The target was a peptidase S26 domain-containing protein: MAERKKKTIHDFSWRFGVKLVAMIAALGGTAAYASARYTIGLDTQEHRCLDEWIYVIDTWKKPTADDVQRFDYVAVALTAEQTPANAKWRPGHVMVKRAVATDPGDQVEITREGINFSHGEEIWAHGTALEAAEMIGSTPEAFEREFQLAEGELFLMGDKVNSYDGRYYGPVREEQIVGTVLWAW

The starting design was a 70-residue minibinder: SLDNYYFDIRVKKTPNGLLLSFIDGEGNFQEYLFPDADSLIDFMKNDPRMKEIEGIDERLFRKIEELARR

A model of the two together, with the target as the first chain:
């Protein structure tokens, strides 16, 4: 037997201390990396716009419109022109919305009865009304219109009827996308 | 991302007819095939699950009829 010198409390403390410091550095480095790459968005507003509460957003790689699949959540920054004058938020505020139309040539028809979309031999519809029109100081009639989605555009909607979204400010440009949603729950 | 479909109604023209897809009040995906626009619209007007879906109106019916004629 090596009458192995049993590790003294001092020896354990030193080796344990070095391992502890290394572990804390690794955990700290991992946390710094994650904080630099990912953001958590919460949809906890009194008038929630989305069905999910928590969104993990990858902000490291800037997506294009082609990277967004129909019905994905996306994080976007609205322009000053897209922000109502009586908004509680500043222009450039980042919002998470659902991309309901994503392909060039998608037709969008907005009415007080609902929102209709078509492309080729497919129609899809959502029965949301223009309830946010009066909240932003306008009327539903001002937003009843039809248009076709252009290259690099996305049409965004919240999940709730009172969402301020593309029904009012129109399509967003892909340059306004600040990140992709990796997870939502 | 979610697995949820974000639409109340989808109609697609196929070689075999008009395919109606919708999410019912229990959250279940439903899909039915109709031979023509008249039968599809009649289903949409009379099925109790359709009464819970907003946005089913004459504008949608006209689009379905136009789709069927193509």

The site centred on target strand residues E122 to G127. Binder I9, V11 and K13 paired backbone to backbone with target A125, I123 and E121. The binder's N-terminal loop lay near target F71, V100 and H126, and its third helix faced target E109 and N116. All structures and binding changes here were computed, not observed.

Each variant was made from the best design so far, the parent. Judged against the starting design, S1A with G55D conferred no real change in predicted binding. Binder A1 made no lasting contact, while D55 settled against target G114, H126 and G127. Binder E54 lost its contact with target G127, possibly offsetting that gain. Neither substitution was kept.

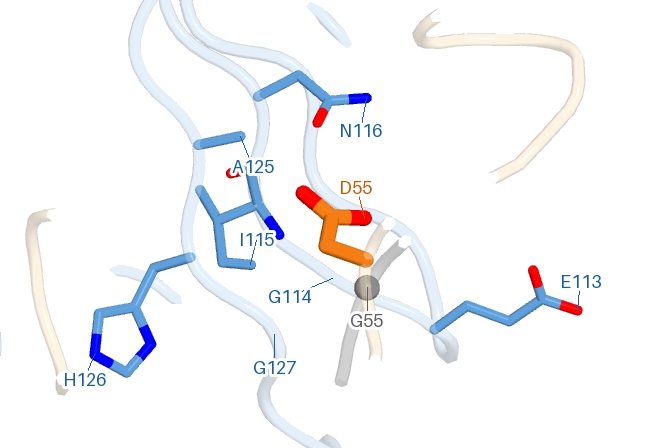
G55D near target G114, H126 and G127, with the old side chain gray, the new one orange and target residues blue. In every panel, a dashed line is a polar contact in that particular model; the description keeps to bonds found in a majority of the models.

The model said L2M with N4F left the interface about as strong, so the parent stayed. Binder L2 had rested on target Y73 and binder N4 had grazed target R98. Neither replacement kept a contact, suggesting those interactions contributed little.

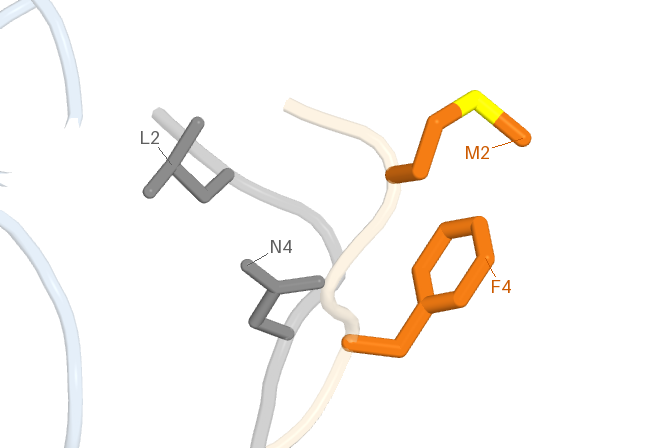
L2M and N4F, with the old binder overlaid on the new pose.

The predicted affinity of the Y6P/D8N variant came out even with the parent's, and it was dropped. Binder P6 still met target F71, R98 and V100 but lost the tyrosine's hydrogen bond to target G158. Binder N8 kept the backbone pairing with target A125 while losing contact with H126 and G127. The original side chains seemed replaceable.

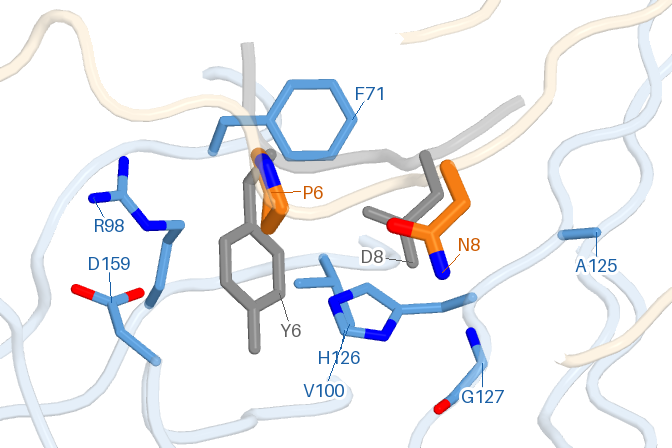
Y6P and D8N among target F71, R98, V100, A125 and H126.

By the model's reckoning, Y6P with D57T was a stronger binder, and it became the parent. Here proline only brushed target F71, giving up the tyrosine's broad packing and hydrogen bonds. Binder T57 stayed against target E113 without aspartate's negative charge. Relief of that repulsion was a plausible cause, though D57T was never tested alone.

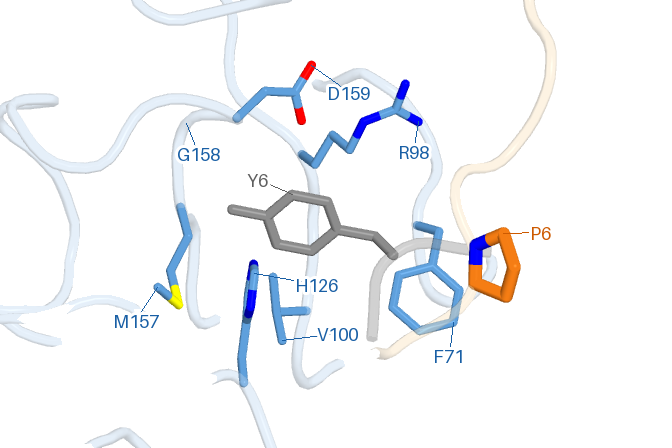
Y6P near target F71, R98, V100 and H126.

With P6Q and V11A, the binder was predicted to hold the target about as firmly, and neither was adopted. Binder Q6 lost proline's light contact with target F71. Binder A11 preserved both backbone pairing and packing with target I123, so valine's extra bulk appeared unnecessary.

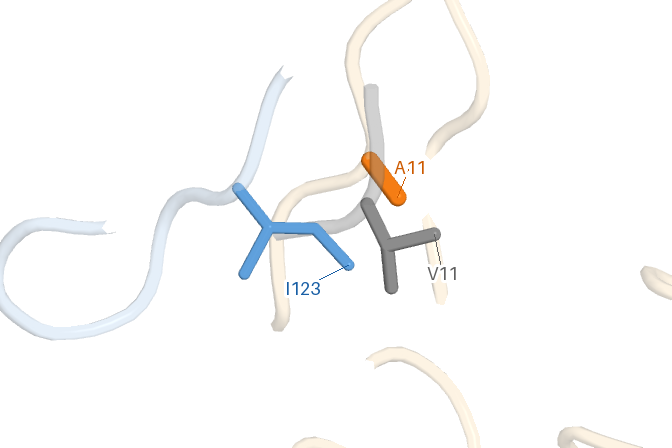
V11A beside target I123.

Compared with the parent, I9H with L67F conferred diminished predicted binding and was discarded. Binder H9 kept the backbone bond to target A125 but lost isoleucine's packing there. Binder L67 had touched target E121, and phenylalanine also reached E122 and I123. Either a polar ring in the strand or added bulk in the helix could have been responsible.

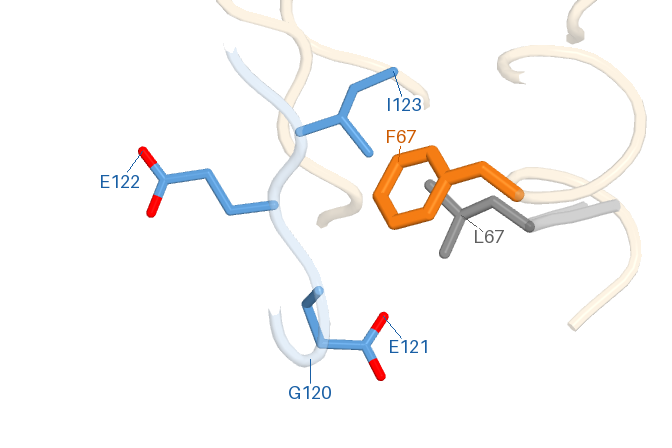
L67F alongside target G120 through I123.

According to the model, Y5H with R10Y strengthened the interface, and both were carried forward. Binder position 5 had no stable contact before or after. Binder Y10 traded arginine's salt bridge to target E122 for a hydrogen bond, still lying against that glutamate but leaving W124. Binder K12 also gained contact with target E122, as did binder D8 with target H126. The salt bridge was apparently dispensable, though neither substitution could be credited alone.

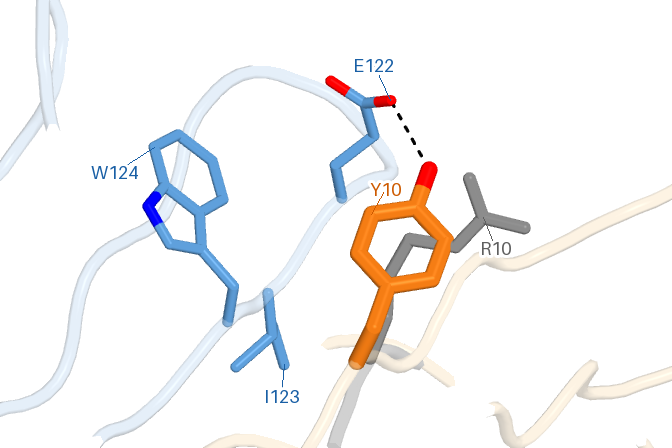
R10Y beside target E122, I123 and W124.

The computed affinity of the D8P/R70Q variant came out ahead, making it the next parent. Binder P8 stayed against target H126 but lost aspartate's hydrogen bonds to A125 and G127. Binder Q70 only skimmed target G120 and E121, where arginine had bonded to the G120 backbone. Meanwhile, binder F7 gained contacts with target V100, F117 and W124. Proline restricts the backbone and may have steered the neighbouring ring into that hydrophobic patch.

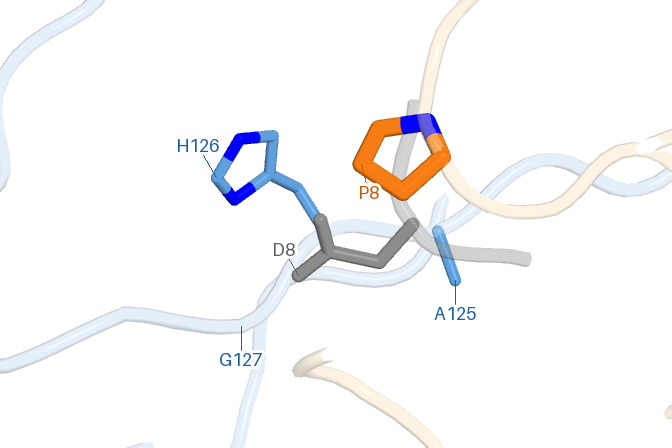
D8P next to target A125, H126 and G127.

The model rated I9F with E54V a far weaker binder than the parent, which was retained. Binder F9 kept its backbone pairing and added packing with target A125, but binder L60 lost contact with that alanine, perhaps through crowding. Binder V54 touched target G127 and T128 without glutamate's backbone bond to G127, another possible cost.

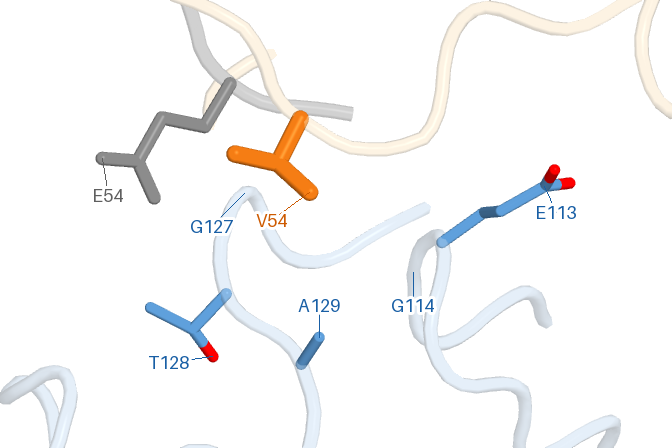
E54V near target G127, T128 and A129.

With K12E and L40M, the modelled binder held the target about as firmly, leaving the parent in place. Binder K12 had leaned on target E122, and glutamate put a like charge there with no evident net penalty. Binder position 40, in the first helix, made no lasting target contact either way.

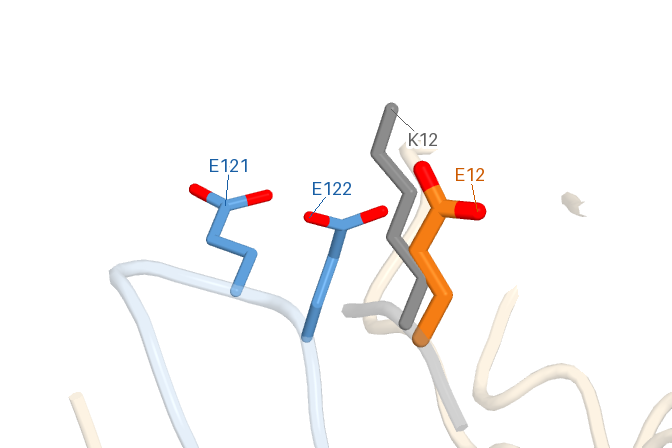
K12E beside target E121 and E122.

Judged against the parent, S21E with L40M conferred improved predicted binding, and both were kept. Neither binder position 21, in the second strand, nor 40 engaged the target before or after. Elsewhere, binder H5 and I9 gained contact with target F71 and A125, respectively, while binder L2 left target W183 and A184 and binder R59 left target N116. L40M had brought no gain alongside K12E, which hinted at S21E, but the contacts offered no clear mechanism.

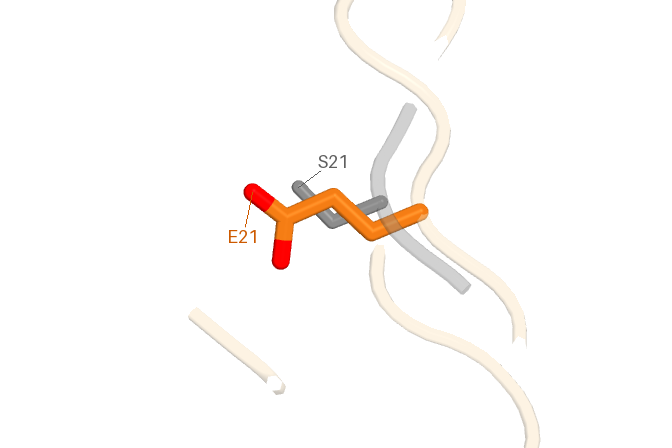
S21E on the binder, with no target residue close enough to draw.

The model said I9L with L67F greatly weakened the interface, and the pair was rejected. Binder L9 retained both interactions with target A125, while binder F67 added target E122 to leucine's contacts with E121 and I123. Those contacts did not explain the drop. Altered branching or an oversized ring might have spoiled the fit.

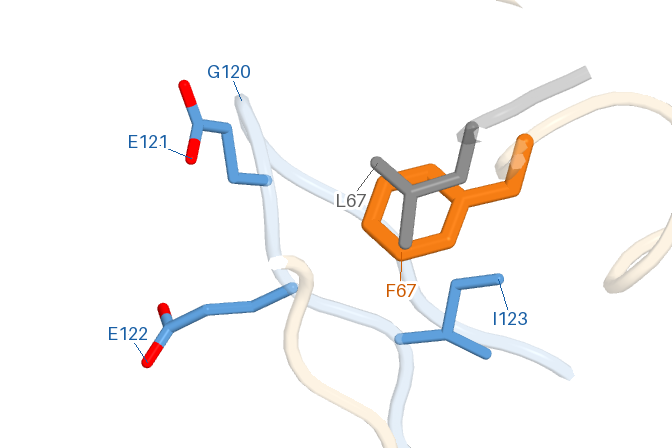
L67F facing target E121, E122 and I123.

The predicted affinity of the F7N/E54R variant came out behind the parent's, so it was dropped. Binder F7 had nestled among target F71, V100, F117, W124, A125 and H126, and asparagine held none of them. Binder R54 touched target G127 and V161 but lost the backbone bond to G127. Vacating the hydrophobic patch was a likely cost, though not separable from E54R.

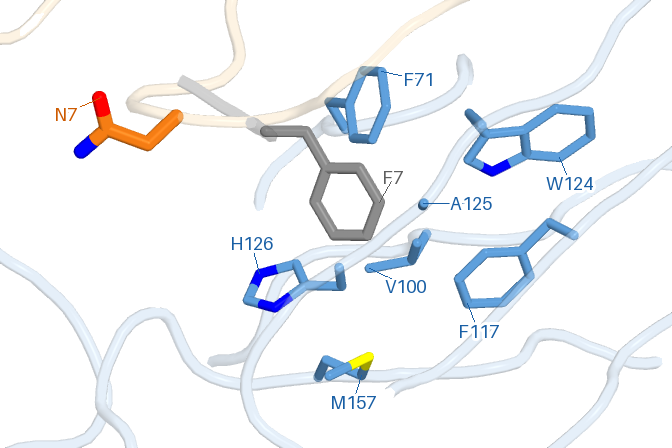
F7N among target F71, V100, F117 and W124.

By the model's reckoning, I9Y with Q70R was a much weaker binder, and the parent stood. Binder Y9 still touched target A125 but lost the backbone pairing, and binder L60 lost its contact there too. Binder R70 merely grazed target G120, to which glutamine had hydrogen-bonded in this parent. The bulky tyrosine may have disrupted the strand pairing.

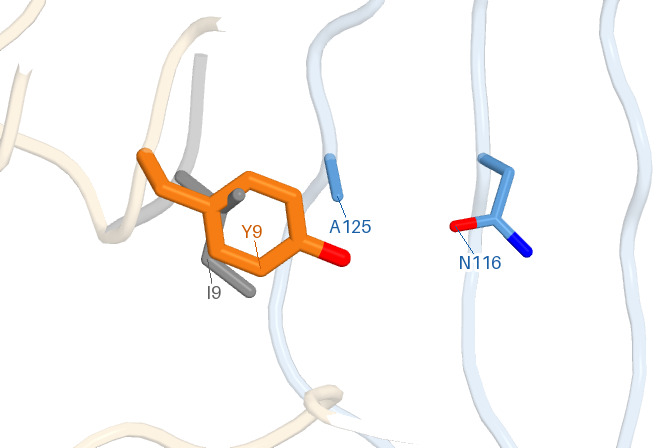
I9Y near target N116 and A125.

With S1G and P8T, the binder was predicted to hold the target far less firmly, and neither was kept. Binder G1 lost serine's faint contacts, while binder T8 touched target F71 as well as H126. The pose shifted, and binder F7 came away from target F71, V100 and F117. That fitted the idea that proline positioned the ring, although glycine could have contributed.

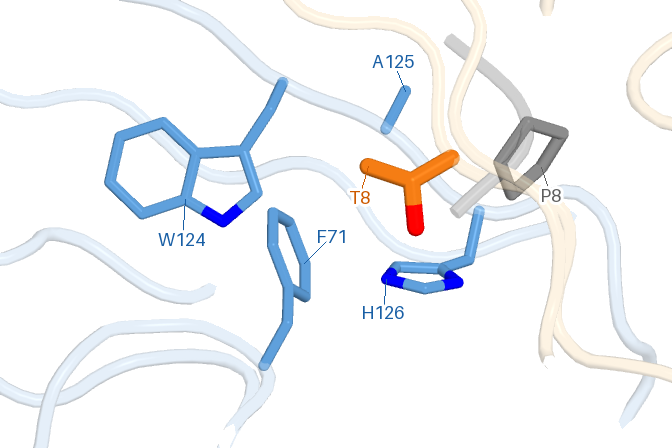
P8T near target F71, W124, A125 and H126.

Relative to the parent, F7E with I9L conferred sharply diminished predicted binding and was discarded. Binder E7 lost all of phenylalanine's contacts, consistent with the cost of burying a charge in a nonpolar patch. Binder L9 kept its backbone bond to target A125, but neither it nor binder L60 remained packed there.

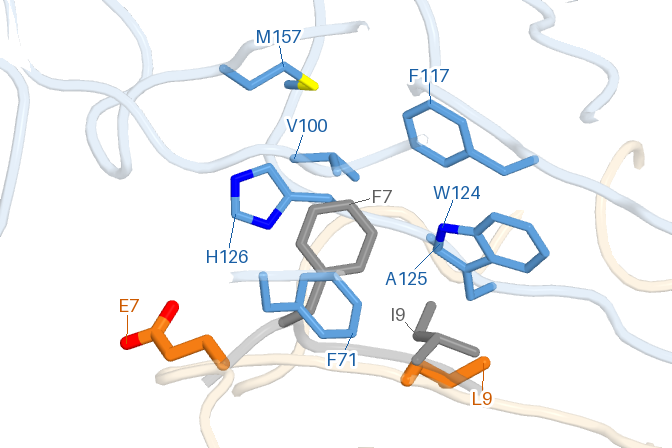
F7E and I9L among target F71, V100, F117, W124 and A125.

In the model, K12E with K63A left interface strength essentially intact, and the parent was retained. Binder E12 again put a like charge beside target E122. Binder A63 only brushed target I123, giving up lysine's salt bridge to target E109, hydrogen bond to S118 and contact with N116. Those interactions may have barely repaid the cost of stripping water from them.

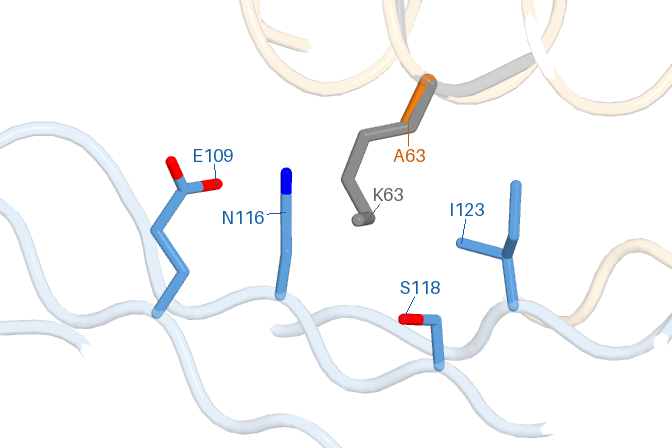
K63A near target E109, N116, S118 and I123.

The best design overall carried Y5H, Y6P, D8P, R10Y, S21E, L40M, D57T and R70Q. It had a confidently modelled interface and was predicted to bind far better than the start: SLDNHPFPIYVKKTPNGLLLEFIDGEGNFQEYLFPDADSMIDFMKNDPRMKEIEGITERLFRKIEELARQ

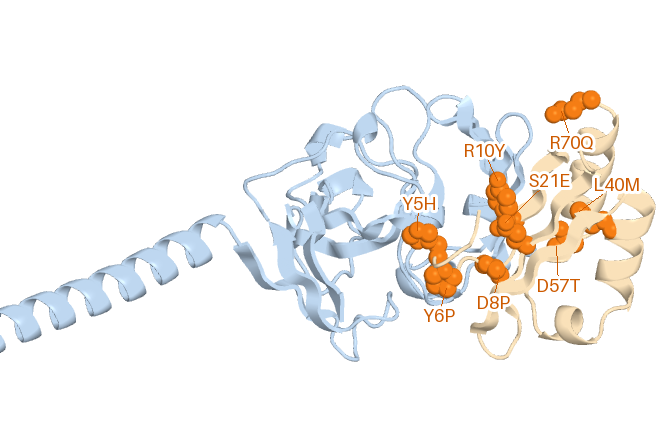
The final complex, with the target pale blue, the binder pale orange and side chains that differ from the start as orange spheres.

For this target, the predictions favored backbone pairing from binder positions 9, 11 and 13 to target A125, I123 and E121. Alongside it, they favored a hydrophobic ring at binder position 7, seated against target F71, V100, F117 and W124, with proline at binder position 8. The best design also had neutral polar side chains, binder Y10 and T57, facing target E122 and E113, and kept binder E54's backbone bond to target G127. Binder positions 6, 11, 12 and 63 tolerated the substitutions tried.

The predictions argued against polar or charged residues at binder position 7, and favored keeping isoleucine at 9 and leucine at 67. Every variant with a ring or even leucine at 9, phenylalanine at 67, or a replacement at 54 fared worse. Because the substitutions came in pairs, each of these single-position preferences remained an inference.